Our target is a probable nicotinate-nucleotide adenylyltransferase from Rheinheimera: MAMLGFYGGTFDPIHQGHLQSVLYVQQYCQLDRLELIPCHLPPHRTHPGVSSEHRAEMVRLAIAPYPQLALNLLELAKNSPSYTVETMELLRAQYPNDTLLFVIGMDSLTQFHRWFRYRDILKLCHLLVCQRPGYQPESIETKALLAEHQLAAVSDLHSNTQGGILILPNPMLDVSATAIRKSLQQSANIQSHPQQSHRLQIEAVQAYILEHQLYQV

We start from this 66-residue minibinder: MTEREARAVRRFARRNRRILERAARRGPNPNLEQLAFFVELFIEYPRYFSEEGVRRLFRSYGVEVE

Folding the sequences together gives this model.
């Protein structure tokens, strides 16, 4: 029986914030593997059309140095709309006896009670919650969820294959794909803020973006 | 969801399973192994997928389809 983590996201593009978060989670929770799951359709339609295939390739390049991380392209095959509970049902069918752990941010946890069939998600996996600046579990709904499901330590993840919520003591990084996309547009015209955006980008991903002329105005 | 759409996904998956099995005999390939796991999901749970989506997945793994 294995400990398998799953990290969903748009990855538009993947950046150092994503990479450092997944590496932290994999090591802190002693996961056998952590799989990054790019979504097929981003949550908003204003993007200039960077395809899910491009976003998936950028993820592959970013994680290539890390054998403990893997790319999972299952969501590229799903029909729309795509709900997390459906993805977890498919993953549980694929791994019927393993411990499955779905990674979310605290911003998502505060809204988790609004997710489609959210209680069924917890029947399929544990939640691993990364802290985010500016978010705390303050609502009645979130506190009730934690009172029922919260685990105290990594060792508690081994007691069951699903049903727990573990909040991680992760470092808080303030990085966004939106800021990176804006920086790429600014660099095409005028060099501004290149040091900050450059450090947050992944070198292989940056090379890919330039080669394929992605995120251009 | 239509039964026609689900049957199309299942037929595509079954046809291309044979291709993956043949390719796997040439030696271990982690990408083909992962795709083979997904093919079984397409056969058992075809209603979660679309034929366009399944073809997109095969392209992303660099696998030619029939």
């Amino acid at each position: 029986m294995a400990m398998l983590g799953f990290y969903g996201g748009t990855f538009d593009p993947i950046h150092q914030g994503h990479l450092q978060s997944v590496l932290y989670v994999q090591q802190y929770c002693q996961l056998d593997r952590l799989e990054l799951i790019p979504c097929h359709l981003p949550p908003h339609r204003t993007h200039p059309g960077v395809s899910s295939e491009h976003r998936a390739e950028m993820v592959r390049l970013a994680i290539a140095p890390y054998p403990q991380l893997a790319l999972n392209l299952l969501e590229l095959a799903k029909n729309s709309p795509s709900y997390t509970v459906e993805t977890m049902e498919l993953l549980r069918a694929q791994y019927p006896n393993d411990t499955l752990l779905f990674v979310i941010g605290m911003d998502s946890l505060t809204q988790f009670h609004r997710w489609f069939r959210y209680r069924d998600i917890l029947k399929l996996c544990h939640l691993l919650v990364c802290q985010r600046p500016g978010y705390q579990p303050e609502s009645i709904e979130t506190k009730a969820l934690l009172a029922e499901h919260q685990l105290a330590a990594v060792s508690d993840l081994h007691s069951n294959t699903q049903g727990g919520i573990l909040i991680l003591p992760n470092p808080m990084l303030d990085v966004s794909a939106t800021a990176i996309r804006k920086s790429l547009q600014q660099s095409a015209n005028i060099q501004s803020h290149p040091q900050q955006s450059h450090r947050l980008q992944i070198e292989a991903v940056q090379a890919y973006i330039l080669e394929h002329q992605l995120y251009q105005v | 969801m239509t039964e026609r759409e689900a049957r199309a996904v299942r037929r595509f998956a079954r046809r291309n399973r044979r291709i993956l099995e043949r390719a796997a005999r040439r030696g271990p390939n982690p990408n083909l192994e992962q795709l083979a796991f997904f093919v079984e999901l397409f056969i058992e749970y075809p209603r979660y997928f679309s034929e366009e989506g399944v073809r997109r997945l095969f392209r992303s793994y660099g696998v030619e389809v029939e």

The site centres on target residues L71 to N79, with H40 and E53 nearby and a helical stretch from E86 to Q94. The binder meets it with its second and third helices and the loop between them. Every structure and every effect on binding here is computed, not measured. Each candidate mutates the baseline, the best binder so far, and is compared with it.

In the binder's third helix, R56 lies against target H40 and E53, hydrogen bonding to H40 and the backbone of L76. Would R56V compromise the binder's hold? Yes, severely, the prediction says. No reliable bound arrangement emerges, presumably because valine has neither arginine's reach nor its hydrogen bond donors. We keep arginine.

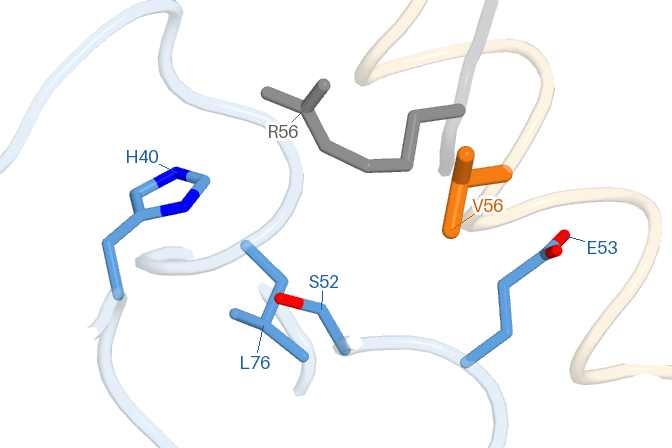
R56V is shown with the old side chain gray, the new one orange, and target H40, S52, E53 and L76 blue. In every panel, a dashed line is a polar contact in that particular model; the text follows the consensus of the predictions, so the two can differ.

F42, in the binder's second helix, rests on target A77. Could F42L give a tighter hold? No, the predicted hold stays similar. Leucine makes no lasting contact with the target, which suggests that this touch on A77 contributes little. The baseline stands.

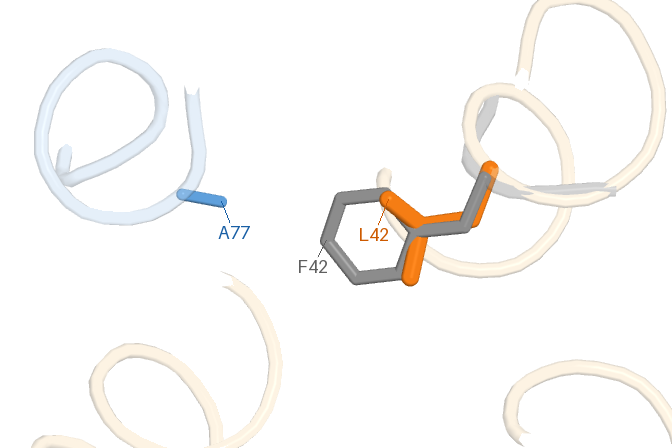
F42L appears beside target A77.

One turn earlier, binder F38 sits against target N72 and L74. How would you characterise the effect of F38M? Favourable: predicted binding improves. Methionine lies on target L73 and L74, and binder L41 gains contact with target Q94. A flexible hydrophobic chain may settle more easily in these surroundings. F38M enters the baseline.

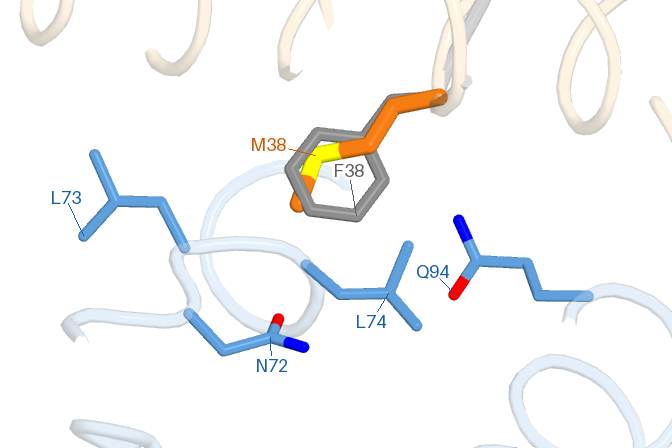
F38M is drawn with target N72, L73, L74 and Q94.

Binder L41 touches target L74 and Q94, while F49, in the binder's loop, nestles among target L74, A77, K78 and L90. Could you say whether the binder attaches better after L41F+F49L? No, it is predicted to attach far less well, and cannot be placed with confidence. Crowding at 41 or an underfilled space at 49 could be responsible. We adopt neither mutation.

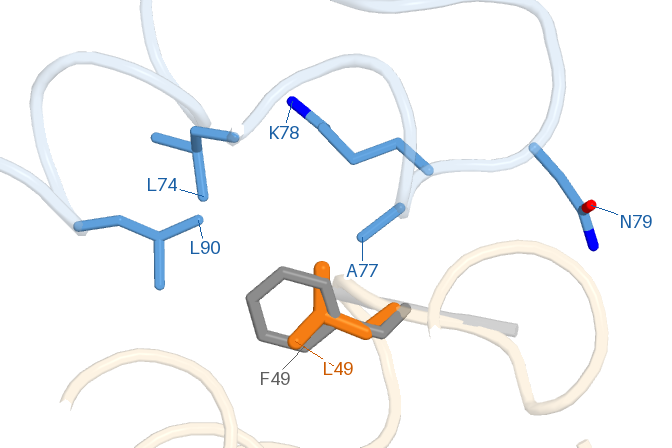
F49L is shown among target L74, A77, K78, N79 and L90.

Take binder L41 again, on target L74 and Q94, along with third-helix Y61, on target L73. Is binding impaired by L41I+Y61H? Yes, computed binding is impaired. I41 retains target Q94 but trades L74 for L90, and H61 still meets target L73. Isoleucine's branching may disturb the fit, though histidine could share the blame. The baseline stays.

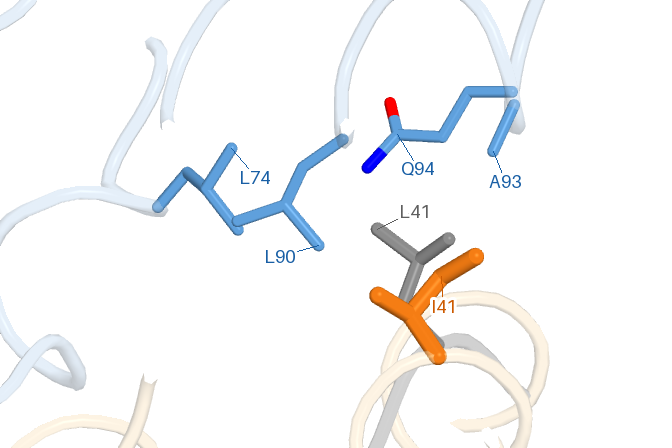
L41I appears with target L74, L90, A93 and Q94.

Binder F49 occupies its niche among target L74, A77, K78 and L90, and third-helix R59 forms a salt bridge with target E53. Would F49Y+R59K compromise the hold? Yes, a large loss is expected, and we discard the pair. No convincing complex forms. Tyrosine's hydroxyl may be hard to bury among leucines, but we cannot separate its effect from lysine's.

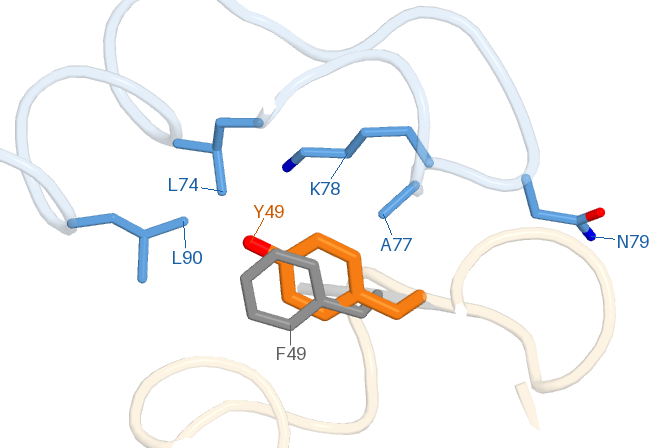
F49Y is drawn with target L74, A77, K78, N79 and L90.

In the binder's third helix, G53 grazes target L76 and A77, and L57 leans on target L73 and A77. Could G53E+L57I tighten the hold? No, the modelled hold is far looser, with no trustworthy placement. Perhaps glutamate cannot fit where glycine approaches the target, or isoleucine has the wrong shape. Neither goes forward.

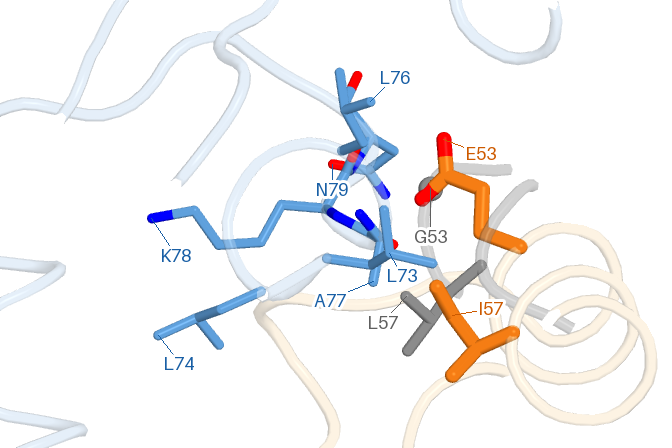
G53E and L57I are shown near target L73, L76 and A77.

Binder F37, in the second helix, lies on target Q94 and Y95, while binder R56 engages target H40, E53 and L76. What is the effect of F37Y+R56K? Unfavourable: predicted binding suffers. Y37 stays on target Q94 and hydrogen bonds to its backbone, and binder S50 swaps packing for a backbone hydrogen bond to target N79. K56, however, only brushes target E53. Losing arginine's contacts probably outweighs the gains, consistent with R56V. We keep the baseline.

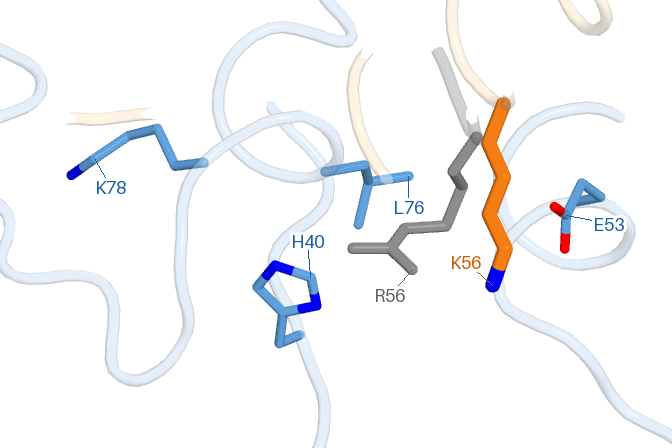
R56K appears with target H40, E53, L76 and K78.

In the binder's loop, R47 hydrogen bonds through its backbone to target N79. Does the binder attach better after R47E? No, it is computed to attach much less well, so arginine stays. The backbone bond survives, leaving the loss unexplained by contacts. Reversing the charge might act at longer range or unsettle the loop.

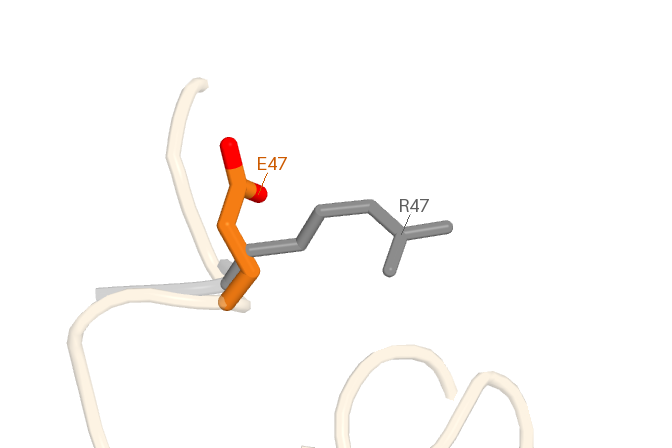
R47E is shown with no target residue near enough to draw.

At the binder's N terminus, M1 touches target N79. Is binding impaired by M1H? No, it is predicted to be preserved. Histidine finds no consistent partner, so the terminal contact seems dispensable. With nothing gained, methionine remains.

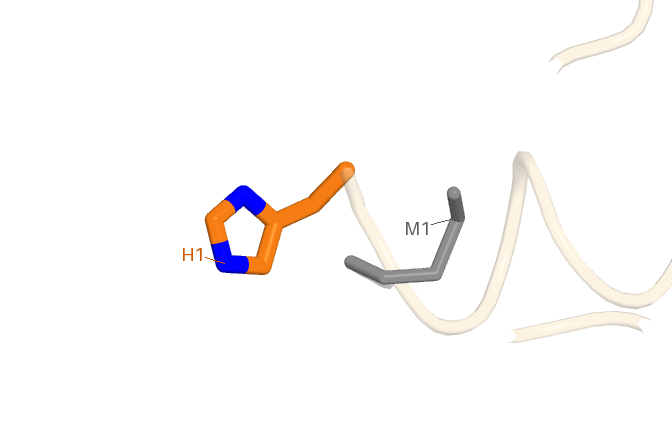
M1H is shown with the old binder laid onto the new pose and no target residue close enough to draw.

Return to binder F37, with its ring on target Q94 and Y95. Would F37G compromise the hold? Unlikely; the modelled hold stays about the same. Glycine scarcely reaches target Q94, suggesting that the ring brings little net benefit. The baseline is unchanged.

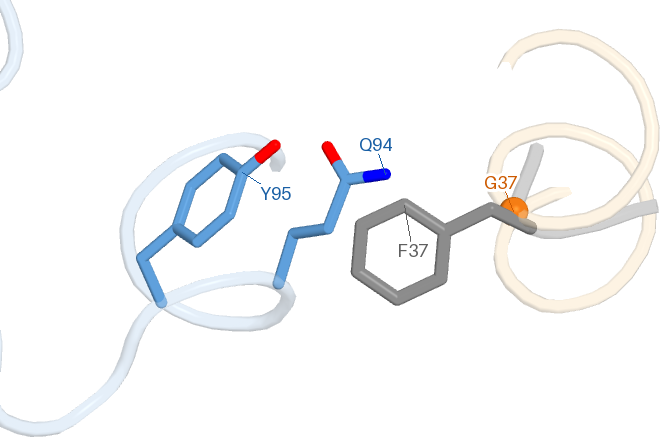
F37G appears beside target Q94 and Y95.

Second-helix Q34 of the binder just skims target L71 and N72, a turn from F37 on target Q94 and Y95. Could Q34Y+F37Q give a tighter hold? No, a looser one is predicted. Y34 hydrogen bonds to target N72 and the L73 backbone, while Q37 only grazes target Q94. The new bonds may not repay the cost of taking polar groups out of water. We leave both mutations behind.

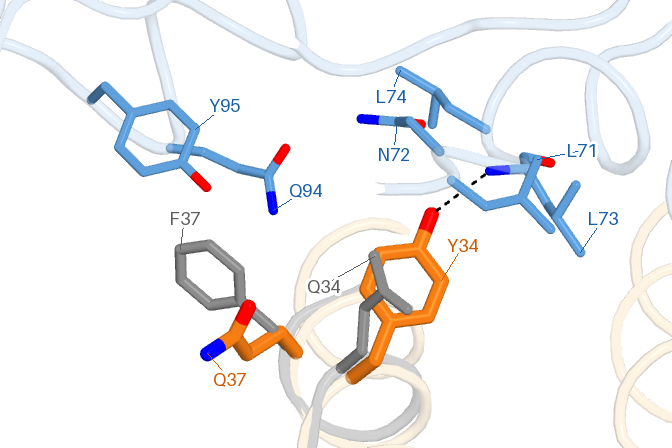
Q34Y and F37Q are drawn with target L71 to L74, Q94 and Y95.

With binder Q34 lightly touching target L71 and N72, and binder M38 on target L73 and L74, how would you characterise Q34W+M38L? Strongly unfavourable: computed binding suffers greatly, and no dependable complex emerges. Tryptophan may be too bulky, or branched leucine may fit poorly. Neither is retained.

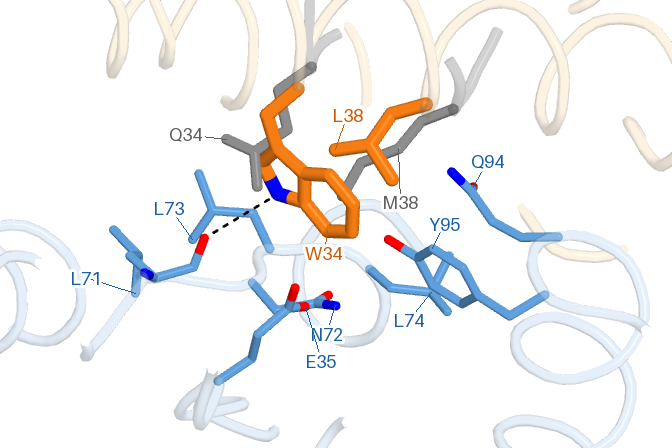
Q34W and M38L appear with target E35, L71 to L74, Q94 and Y95.

V54, in the binder's third helix, makes only glancing contact with target A77. Would you say the binder attaches better after V54W? No, it is expected to attach far less well, and its position becomes uncertain. There is probably no room for so large a ring. Valine stays.

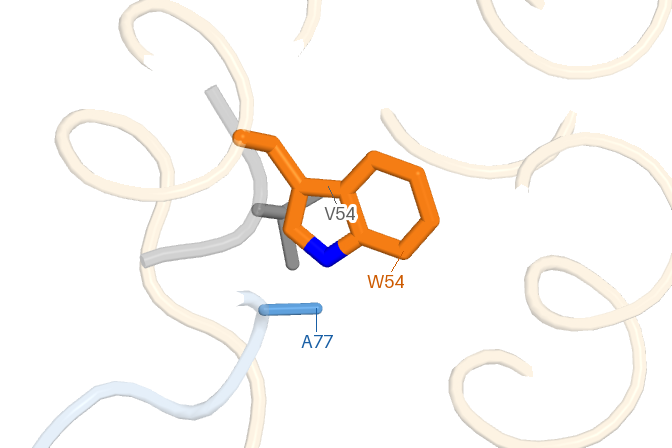
V54W is shown beside target A77.

Binder F37 still lies across target Q94 and Y95. Is binding impaired by F37A? Not at all; predicted binding is enhanced. Like glycine, alanine hardly meets target Q94, so contacts do not explain the gain. It may shed unneeded bulk while supporting the helix better than glycine does. F37A joins F38M in the baseline.

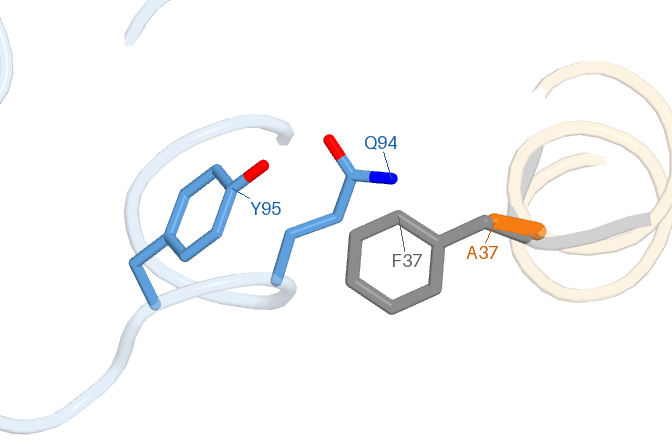
F37A is drawn with target Q94 and Y95.

Binder M38 rests on target L73 and L74, and binder Y61 also touches that L73. Would M38F+Y61A compromise the hold? Unlikely; the hold is predicted to tighten. The restored F38 covers target L73, L74 and Q94, while A61 has no stable contact. Binder Q34 gains a hydrogen bond to the target L73 backbone, and binder R56 a salt bridge with target E53. Binder L57 replaces R56 in packing against target L76, and binder L41 leaves target L74.

Since methionine was preferred earlier, the best choice at 38 seems to depend on context: smaller residues at 37 and 61 may let the ring settle. Both mutations enter the baseline, though neither can claim the credit alone.

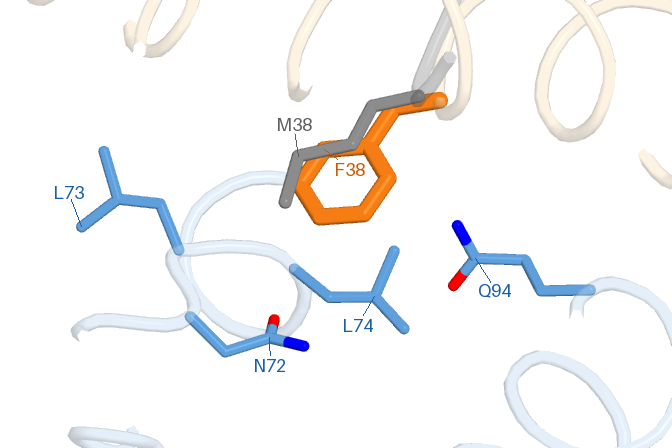
M38F appears with target N72, L73, L74 and Q94.

N31, in the binder's second helix, has no regular partner on the target. Could N31R tighten the hold? No, the computed hold is far looser. R31 presses against target R60, and repulsion between the positive charges is the likely cause. Elsewhere, binder L41 regains target L74, while binder Y48 adds a backbone hydrogen bond to target N79 and loses packing on target E89. We keep asparagine.

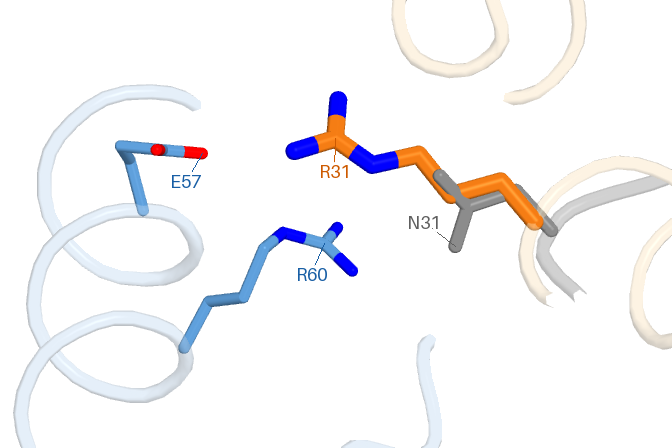
N31R is shown near target E57 and R60.

The best design overall thus differs from the start by F37A+Y61A, with position 38 back at phenylalanine. It is predicted to bind far better than the start, through a confidently modelled interface. Its sequence is: MTEREARAVRRFARRNRRILERAARRGPNPNLEQLAAFVELFIEYPRYFSEEGVRRLFRSAGVEVE

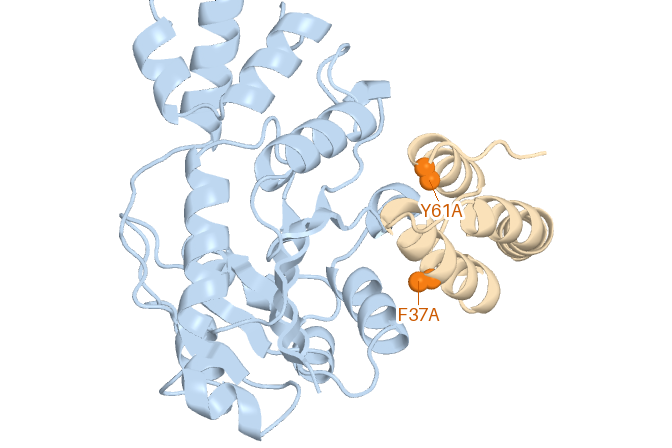
The final complex shows the target in pale blue and the binder in pale orange, with the side chains of F37A and Y61A as orange spheres.

So what does this target want? The predictions favour hydrophobic side chains at binder F38, L41, F49 and L57, covering target L73, L74, L76, A77 and L90. They favour a loop whose Y48 and S50 pair backbone to backbone with target N79 and A77, with the rings of binder Y45 and Y48 on the target helix around L90. Arginine is preferred at binder 56, where it reaches target E53 and the L76 backbone, and binder R59 shares that glutamate. Alanine suits binder 37, and also 61 when paired with F38.

The predictions disfavour shortening binder R56, putting glutamate at 47 or tryptophan at 54, and placing arginine at 31 opposite target R60. They also argue for leaving binder Q34, L41, F49, G53, L57 and R59 alone, though more tentatively, since those were changed only in pairs.